# Changing a minibinder against Gloeobacter Gll3737

The target was the Gll3737 protein from Gloeobacter, or possibly one domain of it.

Target sequence: MPEPMDIYSSSGTLAALTVTSLAESLRWYRDALGFEVVSTLPGSDGLPVRARLRWAPNAEIVLLEQDPAVRLEGERGIGFSVTFWAAGRGVEPIAEQALAHGADIVGEPRDQPWGLREITIYDPDCYRLVFAEPLA

Starting binder: MYKVDVDVYKSKDENGKEFLTIFVFAKINTDDYSEEELIEIYLEIIRQGLKQEGIDINVDDFDAEPKIIYRNGKNYFILKKDDTYLYAVAR

Modelled complex:
């Protein structure tokens, strides 16, 4: 059986977030949070329309440029979040870097009843990104 | 003389084809200029960005059908040649 192609390097599911400016979001995710931009896909007019971003091995997301022909109504990210494991980096250093780039952060890190210390950071389109580590 | 930010991405599409994507961001009051004037401003912005990063790409080698695209509240100027995409992004 052939090995899966590299485009499926993270197993399971991928979250896809529709953003208002892929160019600006790529810069923000890279600089504010340290994501690696793994690939971009140009559309027929040459403007990039899709990117795959990597937080860690097997931890990737997809960003999609909003298609002006597809109507999106309402606030983005309500009732939804994407959680990333902060092990090896720490929740507080992640929050510090994001704040240095003007990110909007939901309060201080919180100790949750499920045994994790978490911080929530809004991306430029108000999607909720949760970074989690075990309680000491 | 524009203050520019430059992003360089070496990436692959879904089929594994490699390409180079360069964004050059600048603050431009686009309402002050005609389309012909904007094209020249965007070309200069790309040249400044390439020079700033030491990237040896001659903008004049790109074909003469540049595009200005307005999408999602932003203006993009696009040049492409083979697997290289150069963008100027107005802020």
């Amino acid at each position: 059986m052939p090995e899966p192609m590299d485009i499926y390097s993270s197993s399971g599911t991928l979250a896809a977030l529709t953003v208002t400016s892929l160019a600006e979001s790529l810069r923000w995710y890279r600089d504010a949070l340290g994501f690696e931009v793994v690939s971009t896909l140009p559309g027929s007019d040459g403007l990039p329309v899709r990117a795959r971003l990597r937080w860690a091995p097997n931890a990737e997301i997809v960003l999609l440029e909003q298609d002006p022909a597809v109507r999106l109504e309402g606030e983005r990210g309500i009732g939804f979040s994407v959680t990333f494991w902060a092990a090896g980096r720490g929740v507080e250093p992640i929050a510090e870097q994001a704040l240095a780039h003007g990110a909007d952060i939901v309060g201080e890190p919180r100790d949750q009843p499920w045994g994790l210390r978490e911080i929530t950071i809004y991306d430029p389109d108000c999607y909720r990104l949760v970074f989690a580590e075990p309680l000491a | 003389m524009y203050k520019v930010d430059v992003d360089v991405y070496k990436s692959k599409d879904e089929n594994g084809k490699e390409f180079l994507t360069i964004f050059v961001f600048a603050k431009i009051n686009t309402d002050d200029y005609s389309e012909e004037e904007l094209i020249e401003i965007y070309l200069e912005i790309i040249r400044q960005g390439l020079k700033q990063e030491g990237i040896d790409i001659n903008v004049d080698d790109f074909d003469a059908e540049p595009k200005i695209i307005y999408r999602n509240g932003k203006n993009y100027f696009i040049l492409k040649k083979d697997d290289t995409y150069l963008y100027a992004v107005a802020r």

All structures and shifts in binding below were computed, not measured.

## 1. Y9Q/D13S

In the binder's first strand, Tyr9 lay against target Leu26 and Val37, while Asp13 grazed target Leu41. On this prediction, Y9Q/D13S would make binding far weaker than in the starting design, which remained the reference. The complex could not be modelled reliably. Glutamine may have covered those greasy residues poorly, though either change could have been responsible.

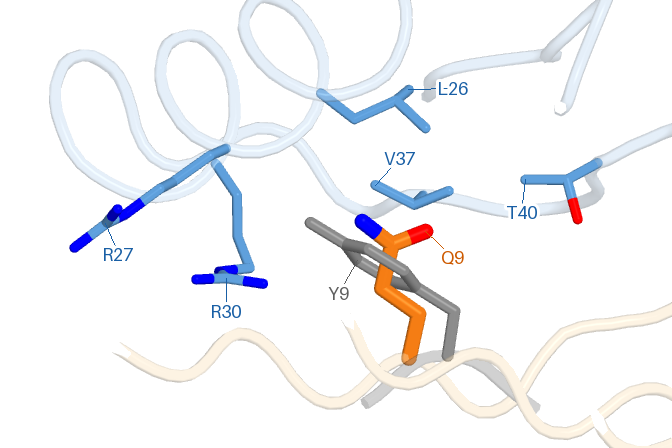
Y9Q near target Leu26 and Val37, with the old side chain gray, the new one orange and target residues blue. Throughout, dashed lines are the polar contacts of just the one model drawn; the description keeps to bonds found in a majority of the models.

## 2. K12Q/Y87W

Binder Lys12 skimmed target residues 38–40. Tyr87, in strand 5, rested on the target's Gly46–Leu47–Pro48 loop and hydrogen-bonded to the Gly46 backbone. Introducing K12Q/Y87W gave looser predicted binding. Gln12 remained peripheral, while Trp87 lost the hydrogen bond and the Pro48 contact, suggesting that tyrosine's hydroxyl and smaller ring fitted better.

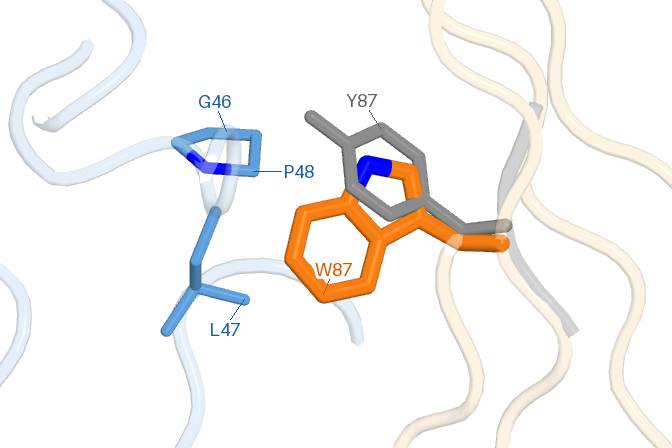
Y87W beside target Gly46, Leu47 and Pro48.

## 3. F25L/I69D/R71F

Binder Phe25, in strand 2, covered Ala23 and Glu24 of a target helix. In strand 3, Ile69 touched target Asp45, and Arg71 formed a salt bridge with it. With F25L/I69D/R71F, the binder was predicted to hold much more loosely. No dependable complex emerged, but removing a positive charge and adding a negative one beside that aspartate plausibly contributed.

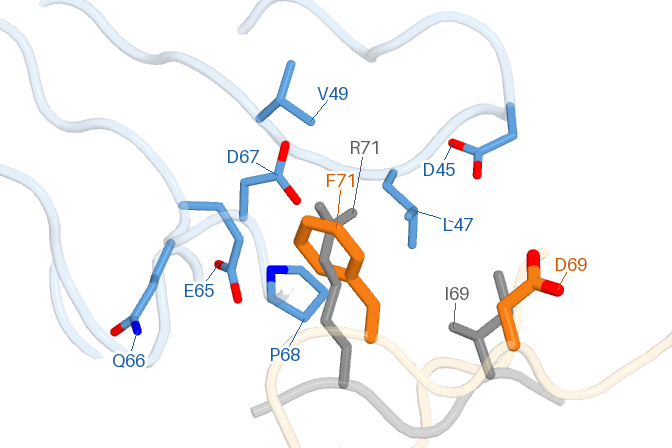
R71F and I69D near target Asp45, Leu47 and Pro68.

## 4. K12I/Y70E

Binder Lys12 met the target only glancingly, and Tyr70 made no lasting contact. The computed effect of K12I/Y70E was favorable, and this design became the reference. Ile12 settled against target Ser39 and made a backbone hydrogen bond with Thr40, while Glu70 stayed clear. Isoleucine favors strand geometry and may have steadied the pairing, though its contribution was not isolated.

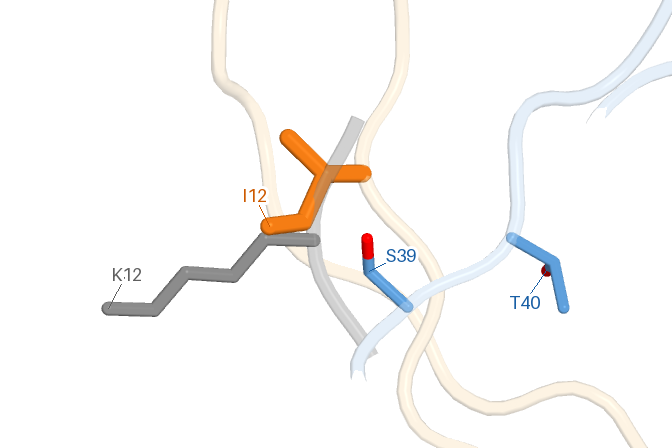
K12I beside target Ser39 and Thr40.

## 5. F23S/Y76V

Binder Phe23 bridged target Ala23 and Pro48. Tyr76, in strand 4, hydrogen-bonded to target Ser21 and leaned on Leu47. The modelled consequence of F23S/Y76V was a large loss of binding, with no trustworthy placement of the binder. Shrinking both aromatic side chains probably left a hollow in the interface.

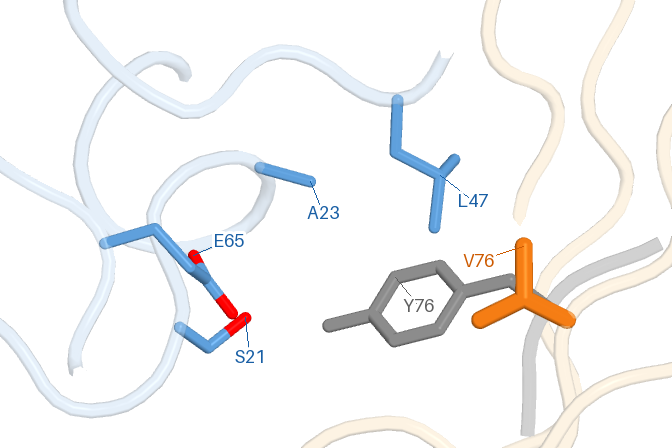
Y76V near target Ser21 and Leu47.

## 6. E14L/F25S

Glu14, in a binder loop, brushed target Leu41, and Phe25 covered target Ala23 and Glu24. What E14L/F25S did was sharply reduce predicted binding. The arrangement of the complex was uncertain, but serine seemed too small to replace the ring against the helix.

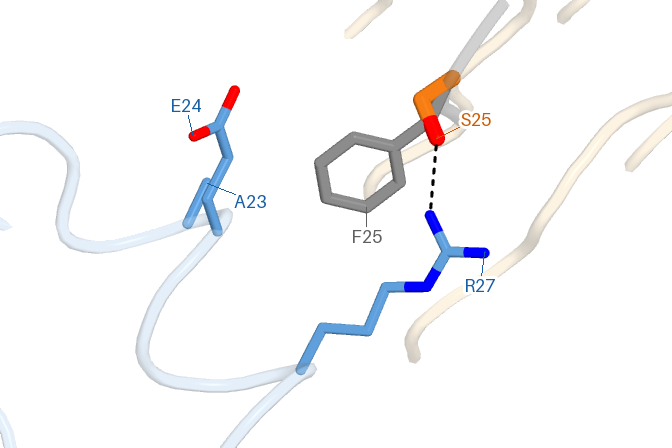
F25S facing target Ala23, Glu24 and Arg27.

## 7. K10P/T21A/D32K

Binder Lys10 shared a backbone hydrogen bond with target Thr40, Thr21 lightly touched target Thr40 and Pro48, and Asp32 lay away from the interface. By prediction, K10P/T21A/D32K would strengthen binding, so all three were carried into the new reference.

Pro10 kept the backbone bond, added another hydrogen bond to Thr40 and nestled against target Val38. Binder Tyr9 also gained a bond to the target's Arg27 backbone. Ala21 stayed marginal and Lys32 remote. Proline often disrupts strands, but here its rigid ring may have held a useful shape.

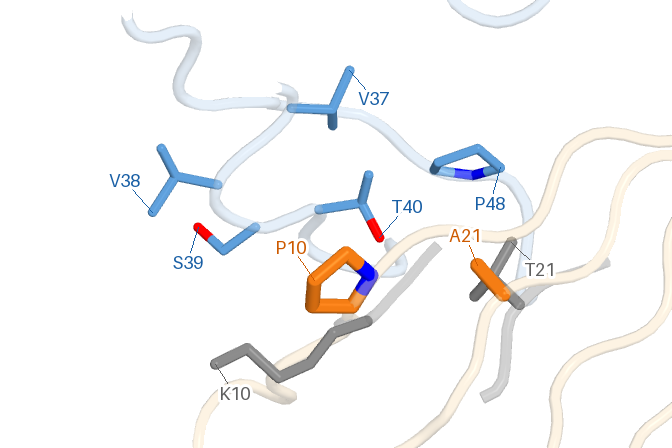
K10P and T21A near target Val38, Thr40 and Pro48.

## 8. I12D/F25H/R71Y

Binder Ile12 rested on target Ser39, Phe25 lay on the target helix, and Arg71 paired with target Asp45. Introducing I12D/F25H/R71Y loosened modelled binding greatly. Asp12 kept only its backbone bond, and His25 scarcely reached the helix. Tyr71 bonded to the target's Gln66 backbone, which apparently could not offset the lost salt bridge and packing.

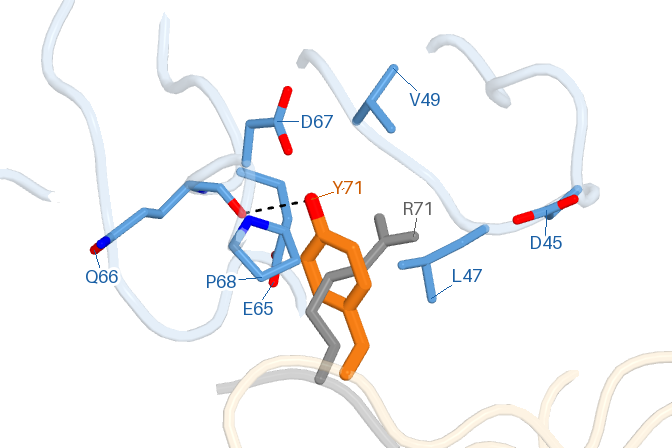
R71Y among target Asp45, Leu47, Gln66 and Pro68.

## 9. F23W/I69N/R71N

Binder Phe23 touched target Ala23 and Pro48, while Ile69 and Arg71 both met target Asp45. The F23W/I69N/R71N design was expected to bind far more loosely. Trp23 retained both contacts, but Asn69 lost its hold and Asn71 made only a hydrogen bond to target Glu65. The short, neutral asparagines probably left the Asp45 loop unsupported.

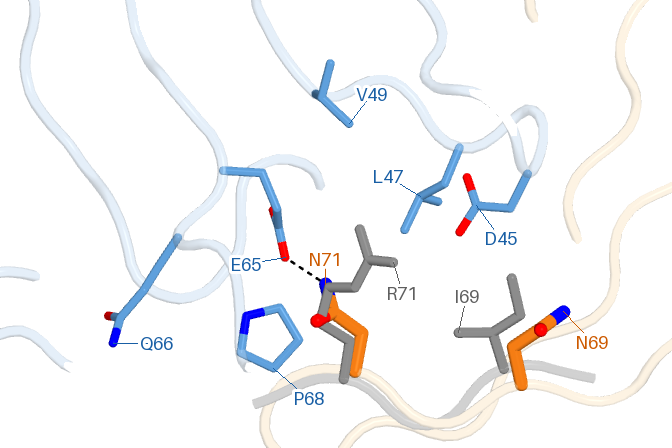
R71N and I69N near target Asp45 and Glu65.

## 10. D7Y/S11T

In strand 1, binder Asp7 formed salt bridges with target Arg27 and Arg30, and Ser11 bonded to the target's Thr40 backbone. The predicted effect of D7Y/S11T was unfavorable. Tyr7 lay along both arginines and hydrogen-bonded to target Asp31, while Thr11 added contacts with Thr40. These gains seemingly counted for less than the lost charge pairing.

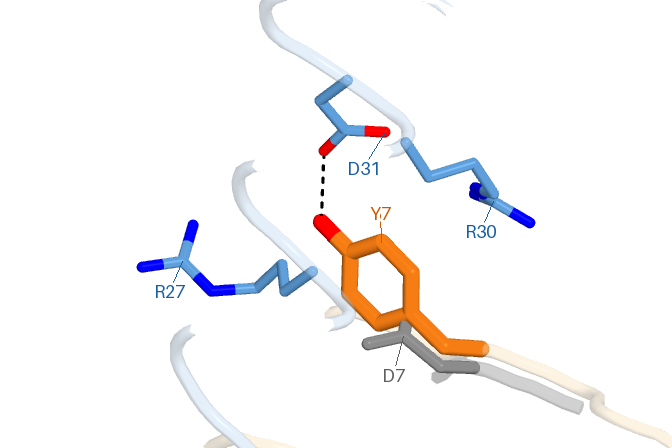
D7Y beside target Arg27, Arg30 and Asp31.

## 11. F25Y/Y76F

This design added a hydroxyl to binder Phe25, which covered target Ala23 and Glu24, and removed the one linking Tyr76 to target Ser21. The computed result of F25Y/Y76F was a steep loss of binding. Tyr25 shifted to target Arg27, and Phe76 kept its contact with target Leu47 but lost the hydrogen bond. Either hydroxyl could have mattered.

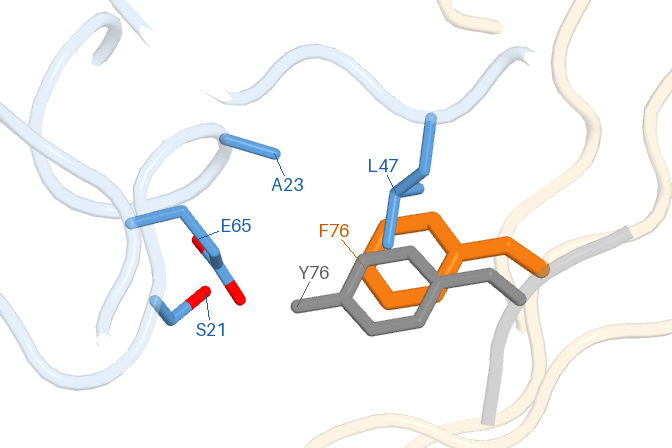
Y76F near target Ser21 and Leu47.

## 12. F25N/R91H

Binder Phe25 and the terminal Arg91 both met target Glu24, the latter through a salt bridge, despite lying near the like-charged target Arg27. F25N/R91H cut predicted binding severely. Asn25 only grazed Arg27, and His91 made no stable contact, so losing both holds on the helix was the likely cause.

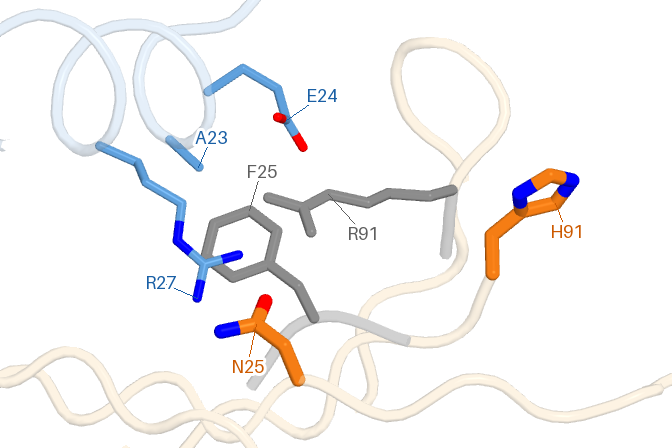
F25N and R91H facing target Ala23, Glu24 and Arg27.

## 13. F19A/K74S

Binder Phe19 had no persistent contact in the reference, while Lys74, in strand 4, touched target Ser21 and formed a salt bridge with Glu24. On this prediction, F19A/K74S would make binding about the same, and the reference stood. Neither new residue engaged the target, suggesting that this salt bridge was dispensable.

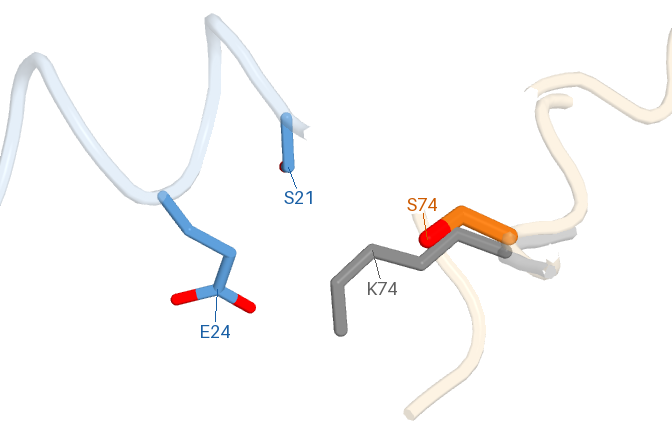
K74S near target Ser21 and Glu24.

## 14. P10S/N72E/K74F

Binder Pro10 met target Val38 and Thr40, loop residue Asn72 bonded to the target backbone at Thr20 and Gln66, and Lys74 paired with target Glu24. Introducing P10S/N72E/K74F gave much looser computed binding and no credible complex. Glu72 may have been repelled by target Glu65, although the other changes could also have hurt.

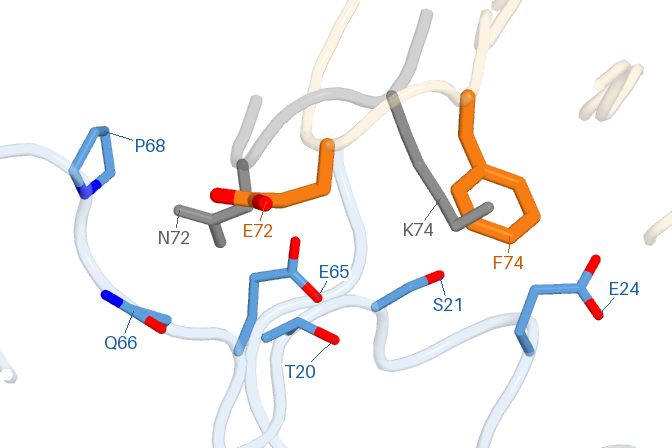
N72E and K74F near target Thr20, Glu24, Glu65 and Gln66.

## 15. Y9W/Y76M/R91L

Binder Tyr9 lay against target Leu26 and Val37 and bonded to the Arg27 backbone. Tyr76 bonded to target Ser21, and Arg91 paired with target Glu24. With Y9W/Y76M/R91L, binding was predicted to be far looser. The binder could not be placed with confidence, perhaps because all three polar links were disturbed at once.

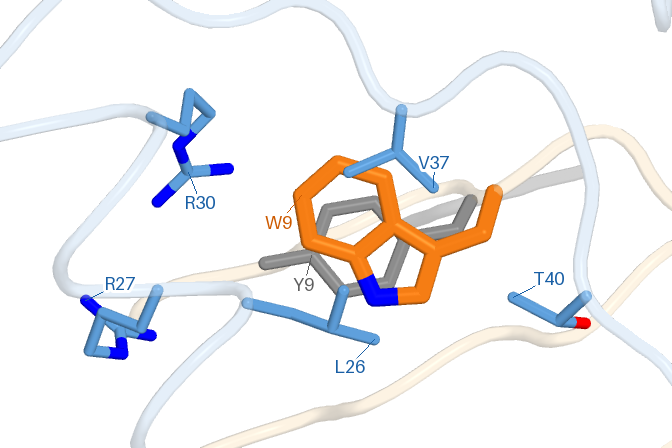
Y9W near target Leu26, Arg27 and Val37.

## 16. D31K/I78V

Asp31 sat in a binder loop without steady target contact, and Ile78, in strand 4, touched target Gly46 and Leu47. The modelled effect of D31K/I78V was favorable, making this the reference. Val78 kept both contacts, binder Ile69 reached Leu47 and Tyr85 reached Gly46, although Lys74 lost its salt bridge. The smaller valine may have let the target loop settle closer, but the contacts could not explain any role for Lys31.

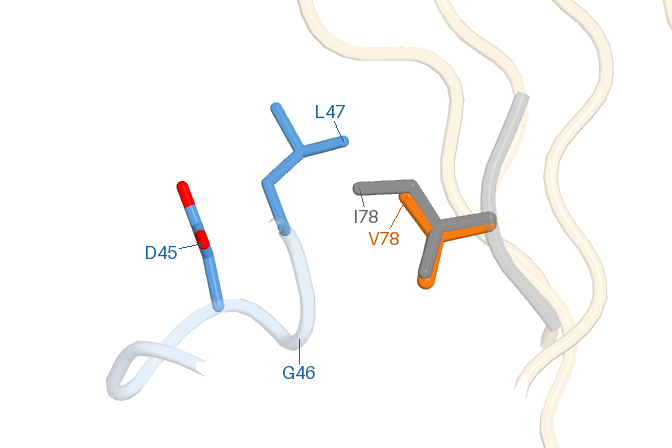
I78V beside target Gly46 and Leu47.

## 17. L20K/P66A/Y85I

Binder Leu20 and Pro66 had no regular target partners, whereas Tyr85, in strand 5, spanned target Pro42 and Gly46. L20K/P66A/Y85I brought a loss in predicted binding. Ile85 reached only Pro42, suggesting it was too short. Lys20 and Ala66 stayed off the target but might have affected the fold.

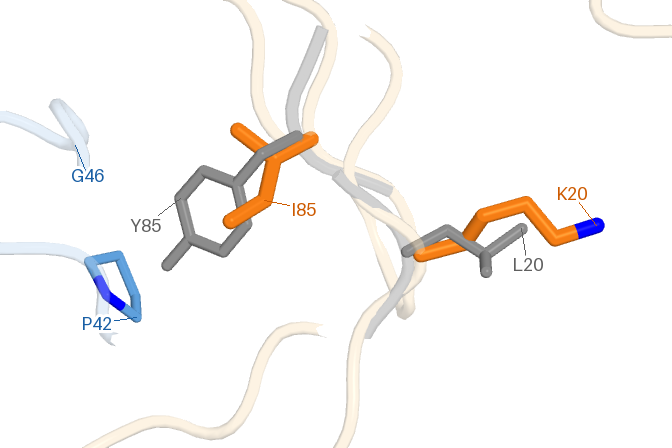
Y85I and L20K, with target Pro42 and Gly46.

## 18. I46L/Y85I

Ile46 lay in the binder's helix, clear of the target, and Tyr85 covered target Pro42 and Gly46. What I46L/Y85I did was reduce expected binding. Ile85 again missed Gly46, and binder Pro10 lost touch with target Val38. The repeated outcome pointed toward Y85I, though it was never tested alone.

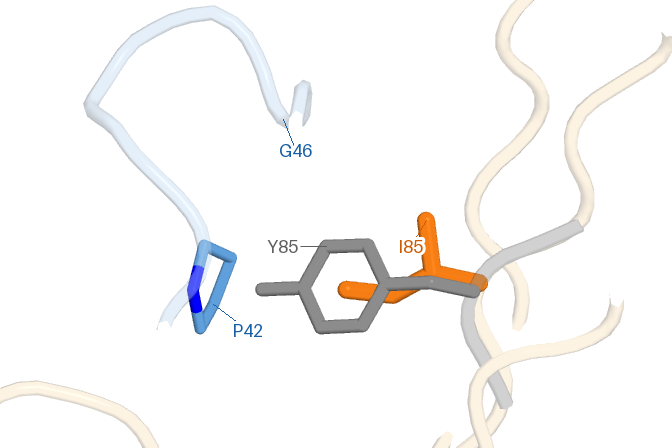
Y85I beside target Pro42 and Gly46.

## The best design and what the target wants

Design 16 was the best overall and was predicted to bind far better than the start, with a confidently modelled interface. It carried K10P/K12I/T21A/D31K/D32K/Y70E/I78V.

Final binder: MYKVDVDVYPSIDENGKEFLAIFVFAKINTKKYSEEELIEIYLEIIRQGLKQEGIDINVDDFDAEPKIIERNGKNYFVLKKDDTYLYAVAR

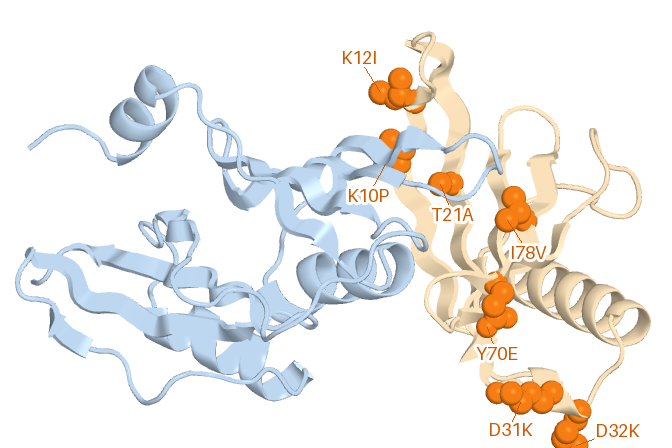
The final complex, with the target pale blue, the binder pale orange and side chains that differ from the start as orange spheres.

Because changes came in groups, each position's preference is an inference. Along the target's Val37–Thr40 strand, the predictions favored binder Tyr9, a rigid Pro10 and a branched Ile12, with backbone hydrogen bonds to Thr40. Against the target helix, they favored nonpolar rings at binder positions 23 and 25, an acid at 7 for target Arg27 and Arg30, and arginine at 91 for target Glu24.

Around the target's Pro42–Pro48 loop, they favored binder Ile69, a compact Val78, a long, positive Arg71 and tyrosines at 85 and 87. Nearby, binder Tyr76 and Asn72 supplied hydrogen bonds, while Phe19 and Lys74 appeared expendable.

The predictions argued against replacing binder Phe25 or Tyr76, adding acids near target Asp45 or Glu65, and giving up the salt bridges of binder Asp7 and Arg71. They favored keeping the aromatic and charged anchors while refining the fit around them.